Editing a minibinder against an archaeal beta-phosphoglucomutase

The target was an archaeal beta-phosphoglucomutase, possibly a single domain of the protein. The binding site was a stretch of helices and loops with a small hydrophobic patch bordered by charged side chains.

Target sequence: MYEDIAVIFDMDGVLADTGPIHFESWKKMATQDAGVEFTREFFEKTFGQQTIPITKKLLGSKVSEHRIKNLADLKEEYYREMVADELEPLPGVIDLIINLKKKKFKLAVGSSGPRKNVELLLNSLHIQNHFDIVIAAEDIEKGKPAPDVFLHVANSINIPPKNCLVIEDAPVGIEAAKRAGMKTIALTTTHNKEELKEADLIIENLTEVNVQKILKILKK

Starting binder, 67 residues: SMTLEELERKLRRLIRKARRVRSIINAYIKFPIPGDEEFERELREYQELYAETLREIEEVIEEIRAF

Computed backbone of the complex, before any changes:
């Protein structure tokens, strides 16, 4: 059994295809509440980062910190409202989680999203109780591409980074995992293979992953 | 009281929920841990949730038919 190995899941674009819902929630806040354009290009460059930094990049340095926070909160409120109607797990997610649980892997979520969003997604998918730890934006000082989220997981479950595998779909998450000293599987949910080339393995979805492939990546 | 549109939206949400819960049940069956009390309890809880969700679907369908 593999209690000394951790698999750390990003949430967005890994557990569920939340990208379209996130795009629409940003677009609604940007156009309706902030009066600025929100483009597909901007979304693709920023997806996977924390909401406050993205809001600052969208609105610029001349907007007060208080207004940045209010607009960021409003975007996340729109997101949560939209998720209730549309959430589905990505292919292979459920099978992999249950198979890894059977084999006694440590399971974690390392997300840039607000805790409310992380909890909403995990509860909506009925998998909240399968994770040994869930780290959200409020638990860390620096978001991806800083390694903080993944190091926090490793420290909390007492597993060295070399025994941790991160599953991500964004370049900033791959960089965060690399900086944490962890191996990576990248999913092409939101980004193409060239953007994800630093990952140890690049695949379309989790139906392509099993225990043997994880062990091979970790040199076990 | 809910409108017809609200009932139809609720029905779609419940059908999606049933599919998700059934997928979890199928994964437990595919990757069993025989004799593990916690695993078996979790499977029963998902089976109960599935049955409850199906009953809710039937109730919403009856409400829709009353329109």
């Amino acid at each position: 059994m593999y209690e000394d190995i951790a698999v750390i899941f990003d949430m967005d674009g890994v557990l569920a295809d939340t990208g379209p819902i996130h795009f629409e929630s940003w677009k609604k806040m940007a156009t309706q509440d902030a009066g600025v354009e929100f483009t597909r290009e901007f979304f693709e460059k920023t997806f996977g980062q924390q909401t406050i930094p993205i809001t600052k990049k969208l609105l610029g340095s001349k907007v007060s910190e208080h207004r940045i926070k209010n607009l960021a909160d409003l975007k996340e409120e729109y997101y949560r409202e939209m998720v209730a109607d549309e959430l589905e797990p990505l292919p292979g997610v459920i099978d992999l989680i249950i198979n890894l649980k059977k084999k006694k892997f440590k399971l974690a979520v390392g997300s840039s999203g607000p805790r409310k969003n992380v909890e909403l997604l995990l509860n909506s998918l009925h998998i909240q109780n399968h994770f040994d730890i869930v780290i959200a934006a409020e638990d860390i000082e620096k978001g991806k591409p800083a390694p903080d989220v993944f190091l926090h997981v490793a420290n909390s479950i007492n597993i060295p980074p070399k025994n941790c595998l991160v599953i991500e779909d964004a370049p900033v998450g791959i960089e965060a995992a690399k900086r944490a000293g962890m191996k990576t599987i990248a999913l092409t949910t939101t980004h193409n293979k060239e953007e994800l080339k630093e990952a140890d393995l690049i695949i379309e979805n989790l139906t392509e992953v099993n225990v043997q492939k994880i062990l091979k990546i970790l040199k076990k | 009281s809910m409108t017809l549109e609200e009932l139809e939206r609720k029905l779609r949400r419940l059908i999606r929920k049933a599919r998700r819960v059934r997928s979890i049940i199928n994964a437990y069956i595919k990757f069993p841990i025989p004799g593990d009390e916690e695993f078996e309890r979790e499977l029963r809880e998902y089976q109960e949730l599935y049955a409850e969700t199906l009953r809710e679907i039937e109730e919403v369908i009856e409400e829709i038919r009353a329109f």

On the target, I94 and I98 formed that patch, with H126 and H130 nearby. The site also offered acidic D85, E88 and D95, and basic K101, K102 and K104. The binder met it with two helices and the loop between them. All structures and all changes in binding described here were computed, and none was checked by experiment.

1. The first step, I24L, moved predicted affinity up. In the binder's first helix, isoleucine had rested against target I94 and H126, and leucine kept both partners. Elsewhere, the salt bridge from binder D36 to target K104 disappeared. These contacts did not explain the gain, though leucine may simply have fitted the nonpolar surface more comfortably. The edit was carried forward.

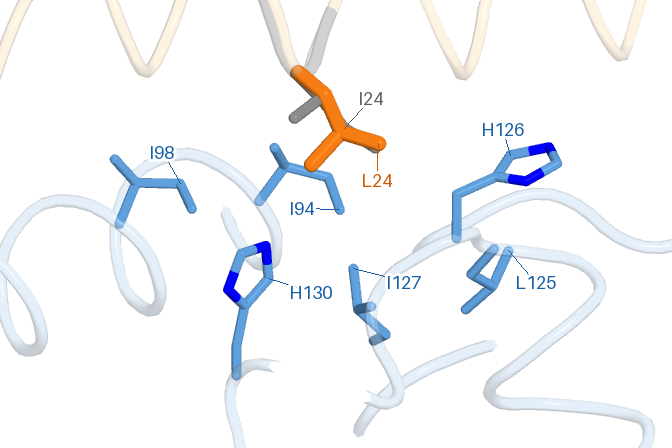
I24L beside target I94, I98 and H126, with the old side chain in gray, the new one in orange and target residues in blue. Each close-up shows one of several predicted models, with close polar atoms joined by dashes; only those that persist from model to model count as bonds in the text.

2. Following L24R, predicted affinity fell far below that of the running best. Leucine had lain against target I94 and H126, whereas the arginine variant could not be placed on the target with any confidence. A likely reason was the cost of pushing a long, charged side chain into a hydrophobic spot. Leucine stayed.

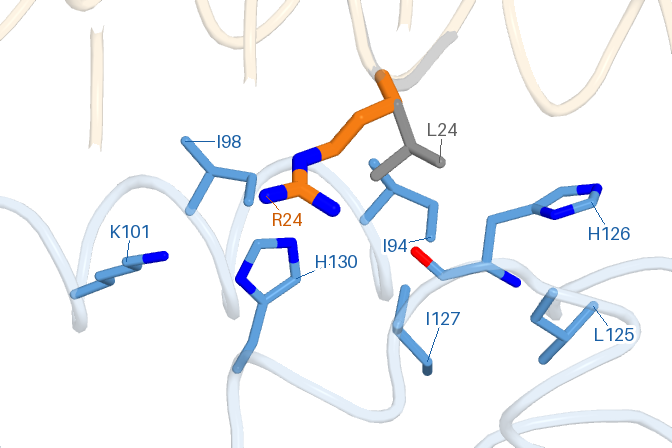
L24R laid onto the earlier design's pose, near target I94, I98, K101 and H126.

3. With R16G included, the binder was expected to outbind the running best. Arginine in the first helix had made a hydrogen bond to the backbone of target D85 and a salt bridge with target E88. Glycine only grazed E88, but binder R19 and R20 both gained salt bridges to it. Removing one of several clustered arginines may have eased crowding and charge repulsion around that glutamate. The edit was kept.

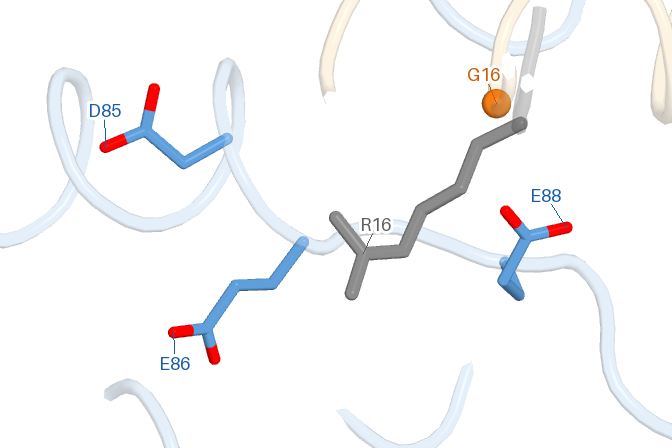
R16G with target D85, E86 and E88.

4. S23A and I33L were evaluated together, and the predicted effect on binding was favorable. Binder position 23, in the first helix, just brushed target I94 before and after, while loop position 33 stayed against target K102. Binder R9 and D36 regained salt bridges with target D85 and K104, respectively, and binder F39 picked up a contact with target I98 as binder F31 lost one. Alanine may have steadied the helix, or leucine may have resettled the loop, but neither was tried alone. Both went into the running best.

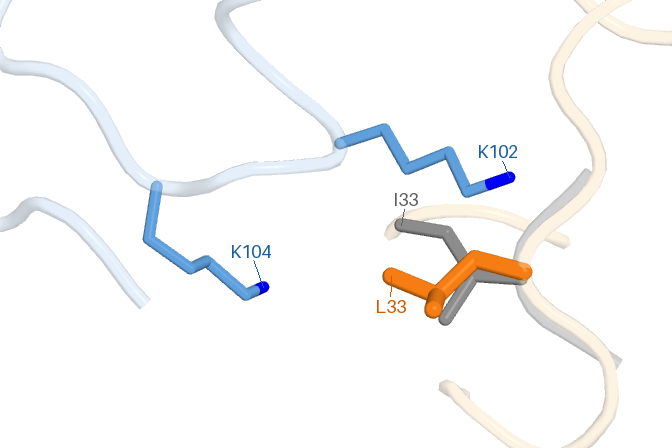
I33L with target K102 and K104.

5. The paired edits A27I and Y28F sent predicted affinity sharply down. In the first helix, binder A27 had nestled against target I94 and I98, with binder Y28 also against I98. The variant gave no reliable bound arrangement to compare. Isoleucine may have been too bulky for the space alanine occupied, although the loss of the tyrosine hydroxyl could not be ruled out as a cause. Both edits were dropped.

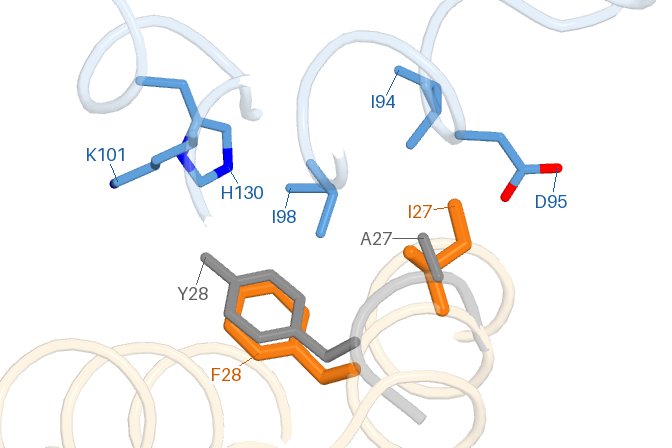
A27I and Y28F with target I94, D95, I98, K101 and H130.

6. After L49S, modelled affinity held at about the level of the running best. Leucine in the second helix had touched target H126, and the small, polar serine made no lasting contact. That packing appeared dispensable, perhaps because several other binder residues also surrounded the histidine. The running best kept L49.

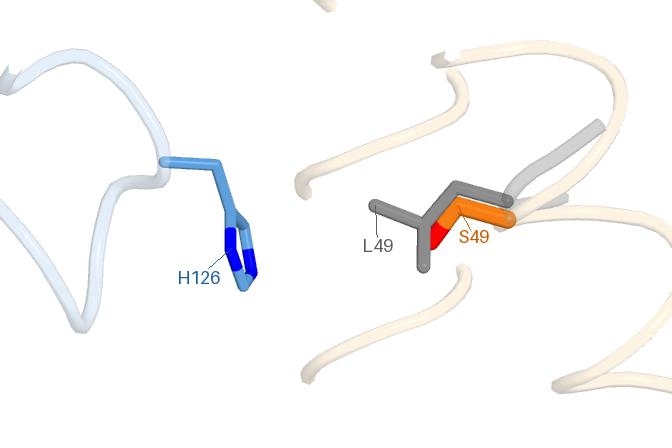
L49S with target H126.

7. Carrying L24F, the binder was predicted to underperform the running best. By this step, binder L24 contacted target I94, I98 and H126. Phenylalanine retained those partners and reached target I127 and H130 as well. Binder F31 and F39 gained contacts with target I98 and K101, respectively, while binder L49 left target H126. Touching more of the target did not help, possibly because the rigid ring was too large to seat comfortably. The edit was not kept.

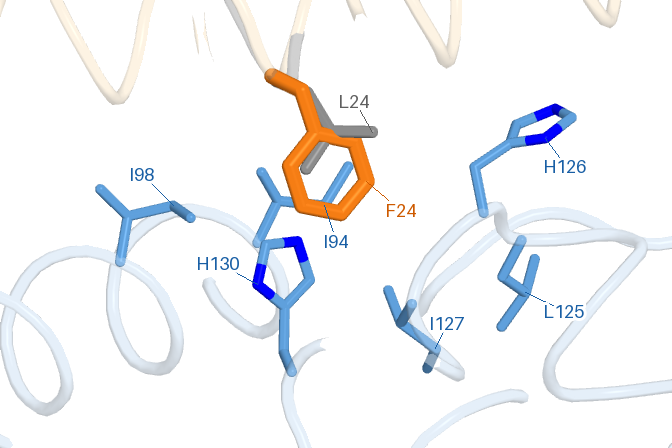
L24F with target I94, I98, H126, I127 and H130.

8. When E42Y was evaluated, the computed effect on binding was strongly unfavorable. Glutamate in the second helix had formed a salt bridge with target K101, whereas tyrosine lay against target K101 and N129 without offering a countercharge. Target H130 also traded its hydrogen bond with binder Y46 for one with binder Y28. Losing the charge pair was the simplest explanation, though the added bulk and nearby rearrangement could have contributed. E42 stayed.

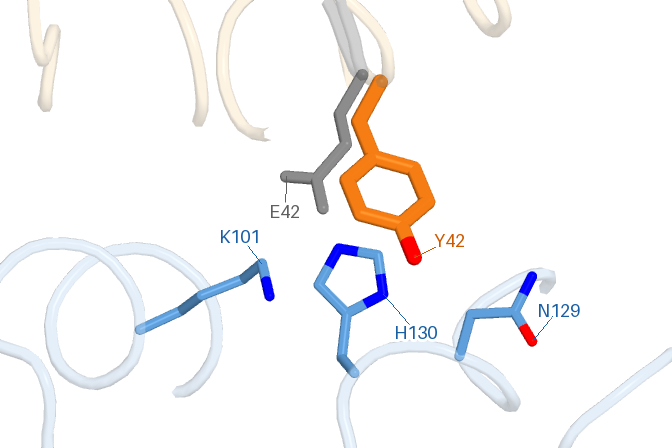
E42Y with target K101, N129 and H130.

9. A23R with F67Q moved predicted affinity down. Where alanine had scarcely reached target I94, arginine leaned on target P89 and I94 and formed a salt bridge with target E88. However, binder R20 lost its packing against P89, and binder L49 lost target H126. Position 67, at the binder's C-terminus, had no stable target contact in either form. The new arginine may have competed with R20, but an effect of F67Q on the binder's own fold was also possible. Neither edit was retained.

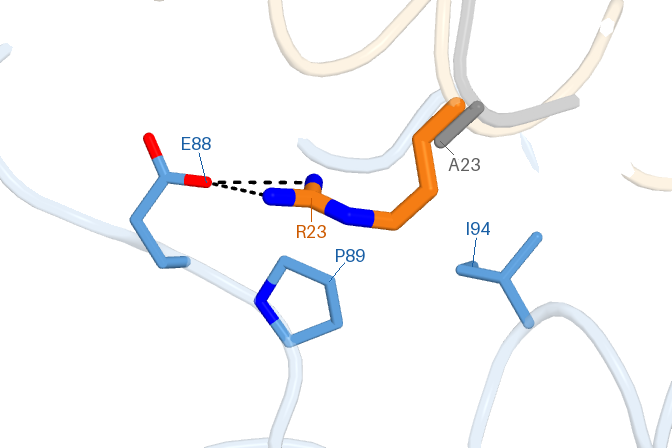
A23R with target E88, P89 and I94.

10. Following L24V, predicted affinity was roughly maintained. Of leucine's target partners I94, I98 and H126, the shorter valine kept only I94. Binder Y46 gained packing against H126 while binder L49 lost it. The position seemed to tolerate a smaller aliphatic group better than an aromatic or charged one, although the contacts did not reveal why valine matched leucine when isoleucine had not. L24 remained in the running best.

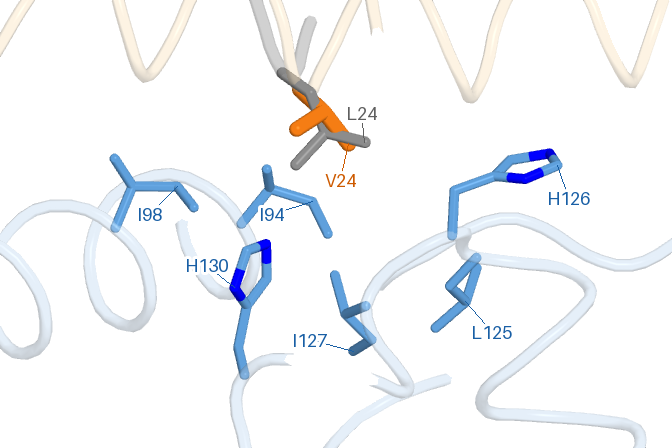
L24V with target I94, I98 and H126.

11. With V21I in place, the binder was expected to track the running best closely. Both side chains sat against target H126 from the first helix, and the extra carbon found no new partner. Either branched hydrophobic residue appeared adequate beside the histidine ring, and valine was retained.

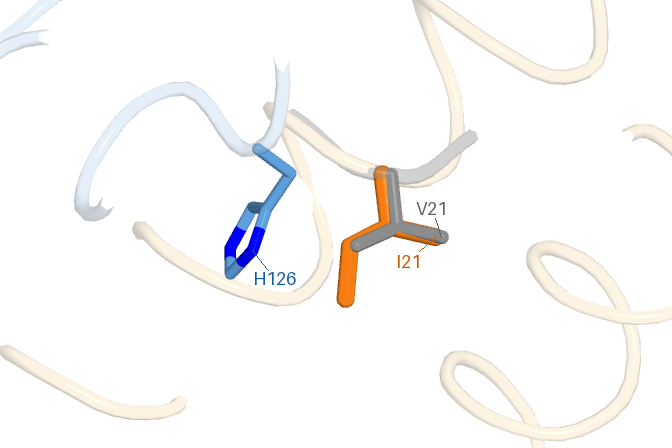
V21I with target H126.

12. F31Y was assessed next, and the prediction for binding was neutral. In the binder's loop, both rings lay against target D95 and N99, and the added hydroxyl made no new hydrogen bond to the target. Binder L49 slipped off target H126 without evident cost, consistent with step 6. The edit was not carried forward.

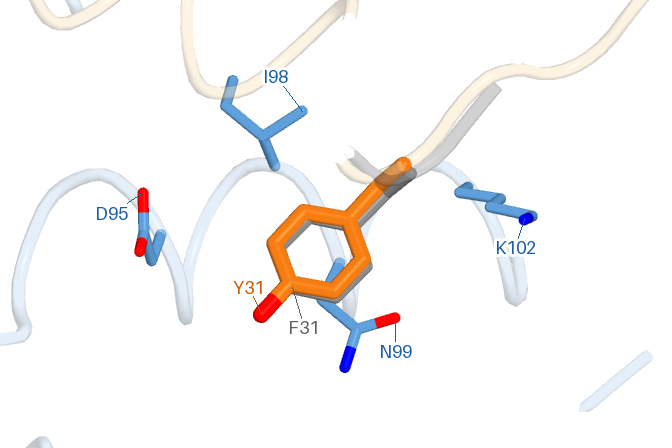
F31Y with target D95, I98, N99 and K102.

13. R19K left predicted affinity essentially flat. Arginine in the first helix had paired with target E88, while lysine held no persistent contact. That salt bridge seemed to matter little, perhaps because binder R20 still engaged E88 and lysine preserved the local positive charge. R19 stayed.

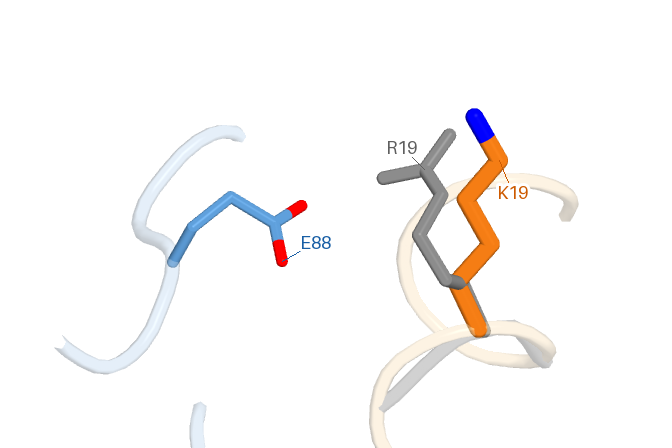
R19K with target E88.

14. After A27L, modelled affinity decreased steeply relative to the running best. Alanine had fitted against target I94 and I98, but leucine met I94 and the acidic D95 instead. Binder R20 lost its salt bridge with target E88 and its contact with target P89, and binder L24 came off target H126. New links from the binder's F31 backbone to target K102 and from binder E38 to target K101 did not compensate. The larger side chain probably levered the first helix out of position, which would also fit step 5. Alanine was kept.

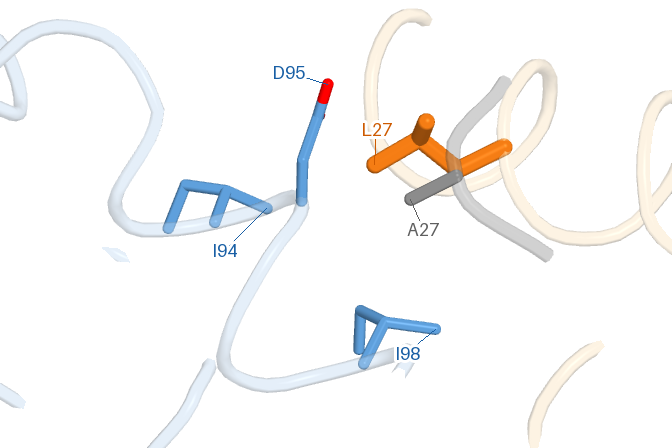
A27L with target I94, D95 and I98.

15. With F39S included, the binder was predicted to bind about as well as the running best. Phenylalanine in the second helix had covered target I98 and K102, whereas serine hydrogen-bonded to K102. That lysine also gained packing from binder Y28 and lost its hydrogen bond to the backbone of binder P32. The gains and losses may have roughly cancelled, and F39 was retained.

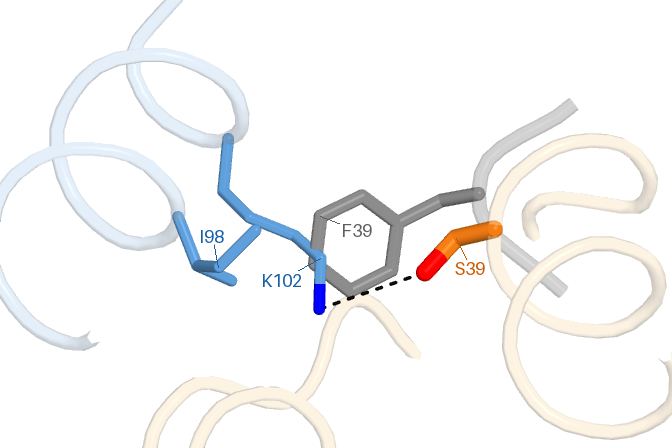
F39S with target I98 and K102.

The best design overall came from step 4 and carried R16G, S23A, I24L and I33L. It was predicted to bind far better than the starting binder, and its interface was modelled with confidence.

Final binder: SMTLEELERKLRRLIGKARRVRALINAYIKFPLPGDEEFERELREYQELYAETLREIEEVIEEIRAF

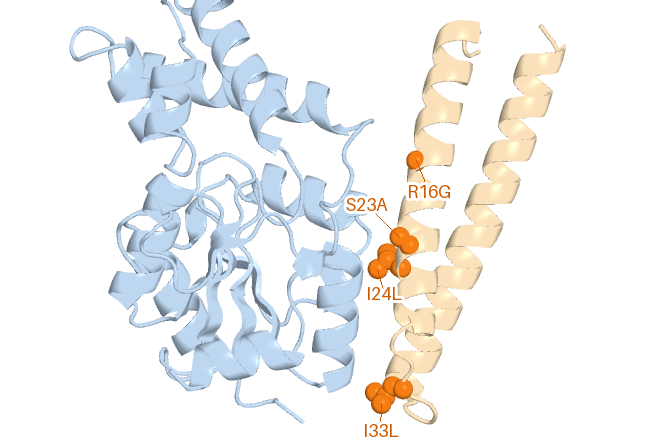
The whole final complex, with the target in pale blue, the binder in pale orange and side chains that differ from the start as orange spheres.

For this target, the predictions favored a closely fitted nonpolar core over target I94, I98 and H126, with a small alanine at binder position 27 and leucine or valine at 24. Around that core, they favored complementary charge, most clearly binder E42 facing target K101. Binder R20 reached target E88 and the nearby backbone, and the design did better with glycine than with another arginine at 16. Binder R9 and R13 paired with target D85, binder K30 with target D95, and binder D36 with target K104, while binder Y46 hydrogen-bonded to target H126 and H130. Like R20, these were never edited, so their importance was only inferred from the structure.

Alanine at binder position 23 and leucine at 33 were favored as a pair, and positions 19, 21, 31, 39 and 49 each tolerated the one replacement tried. The predictions argued against extra bulk at 27, a large aromatic or charged side chain at 24, and trading the acid at 42 for an aromatic ring, even when the larger residue reached more of the target.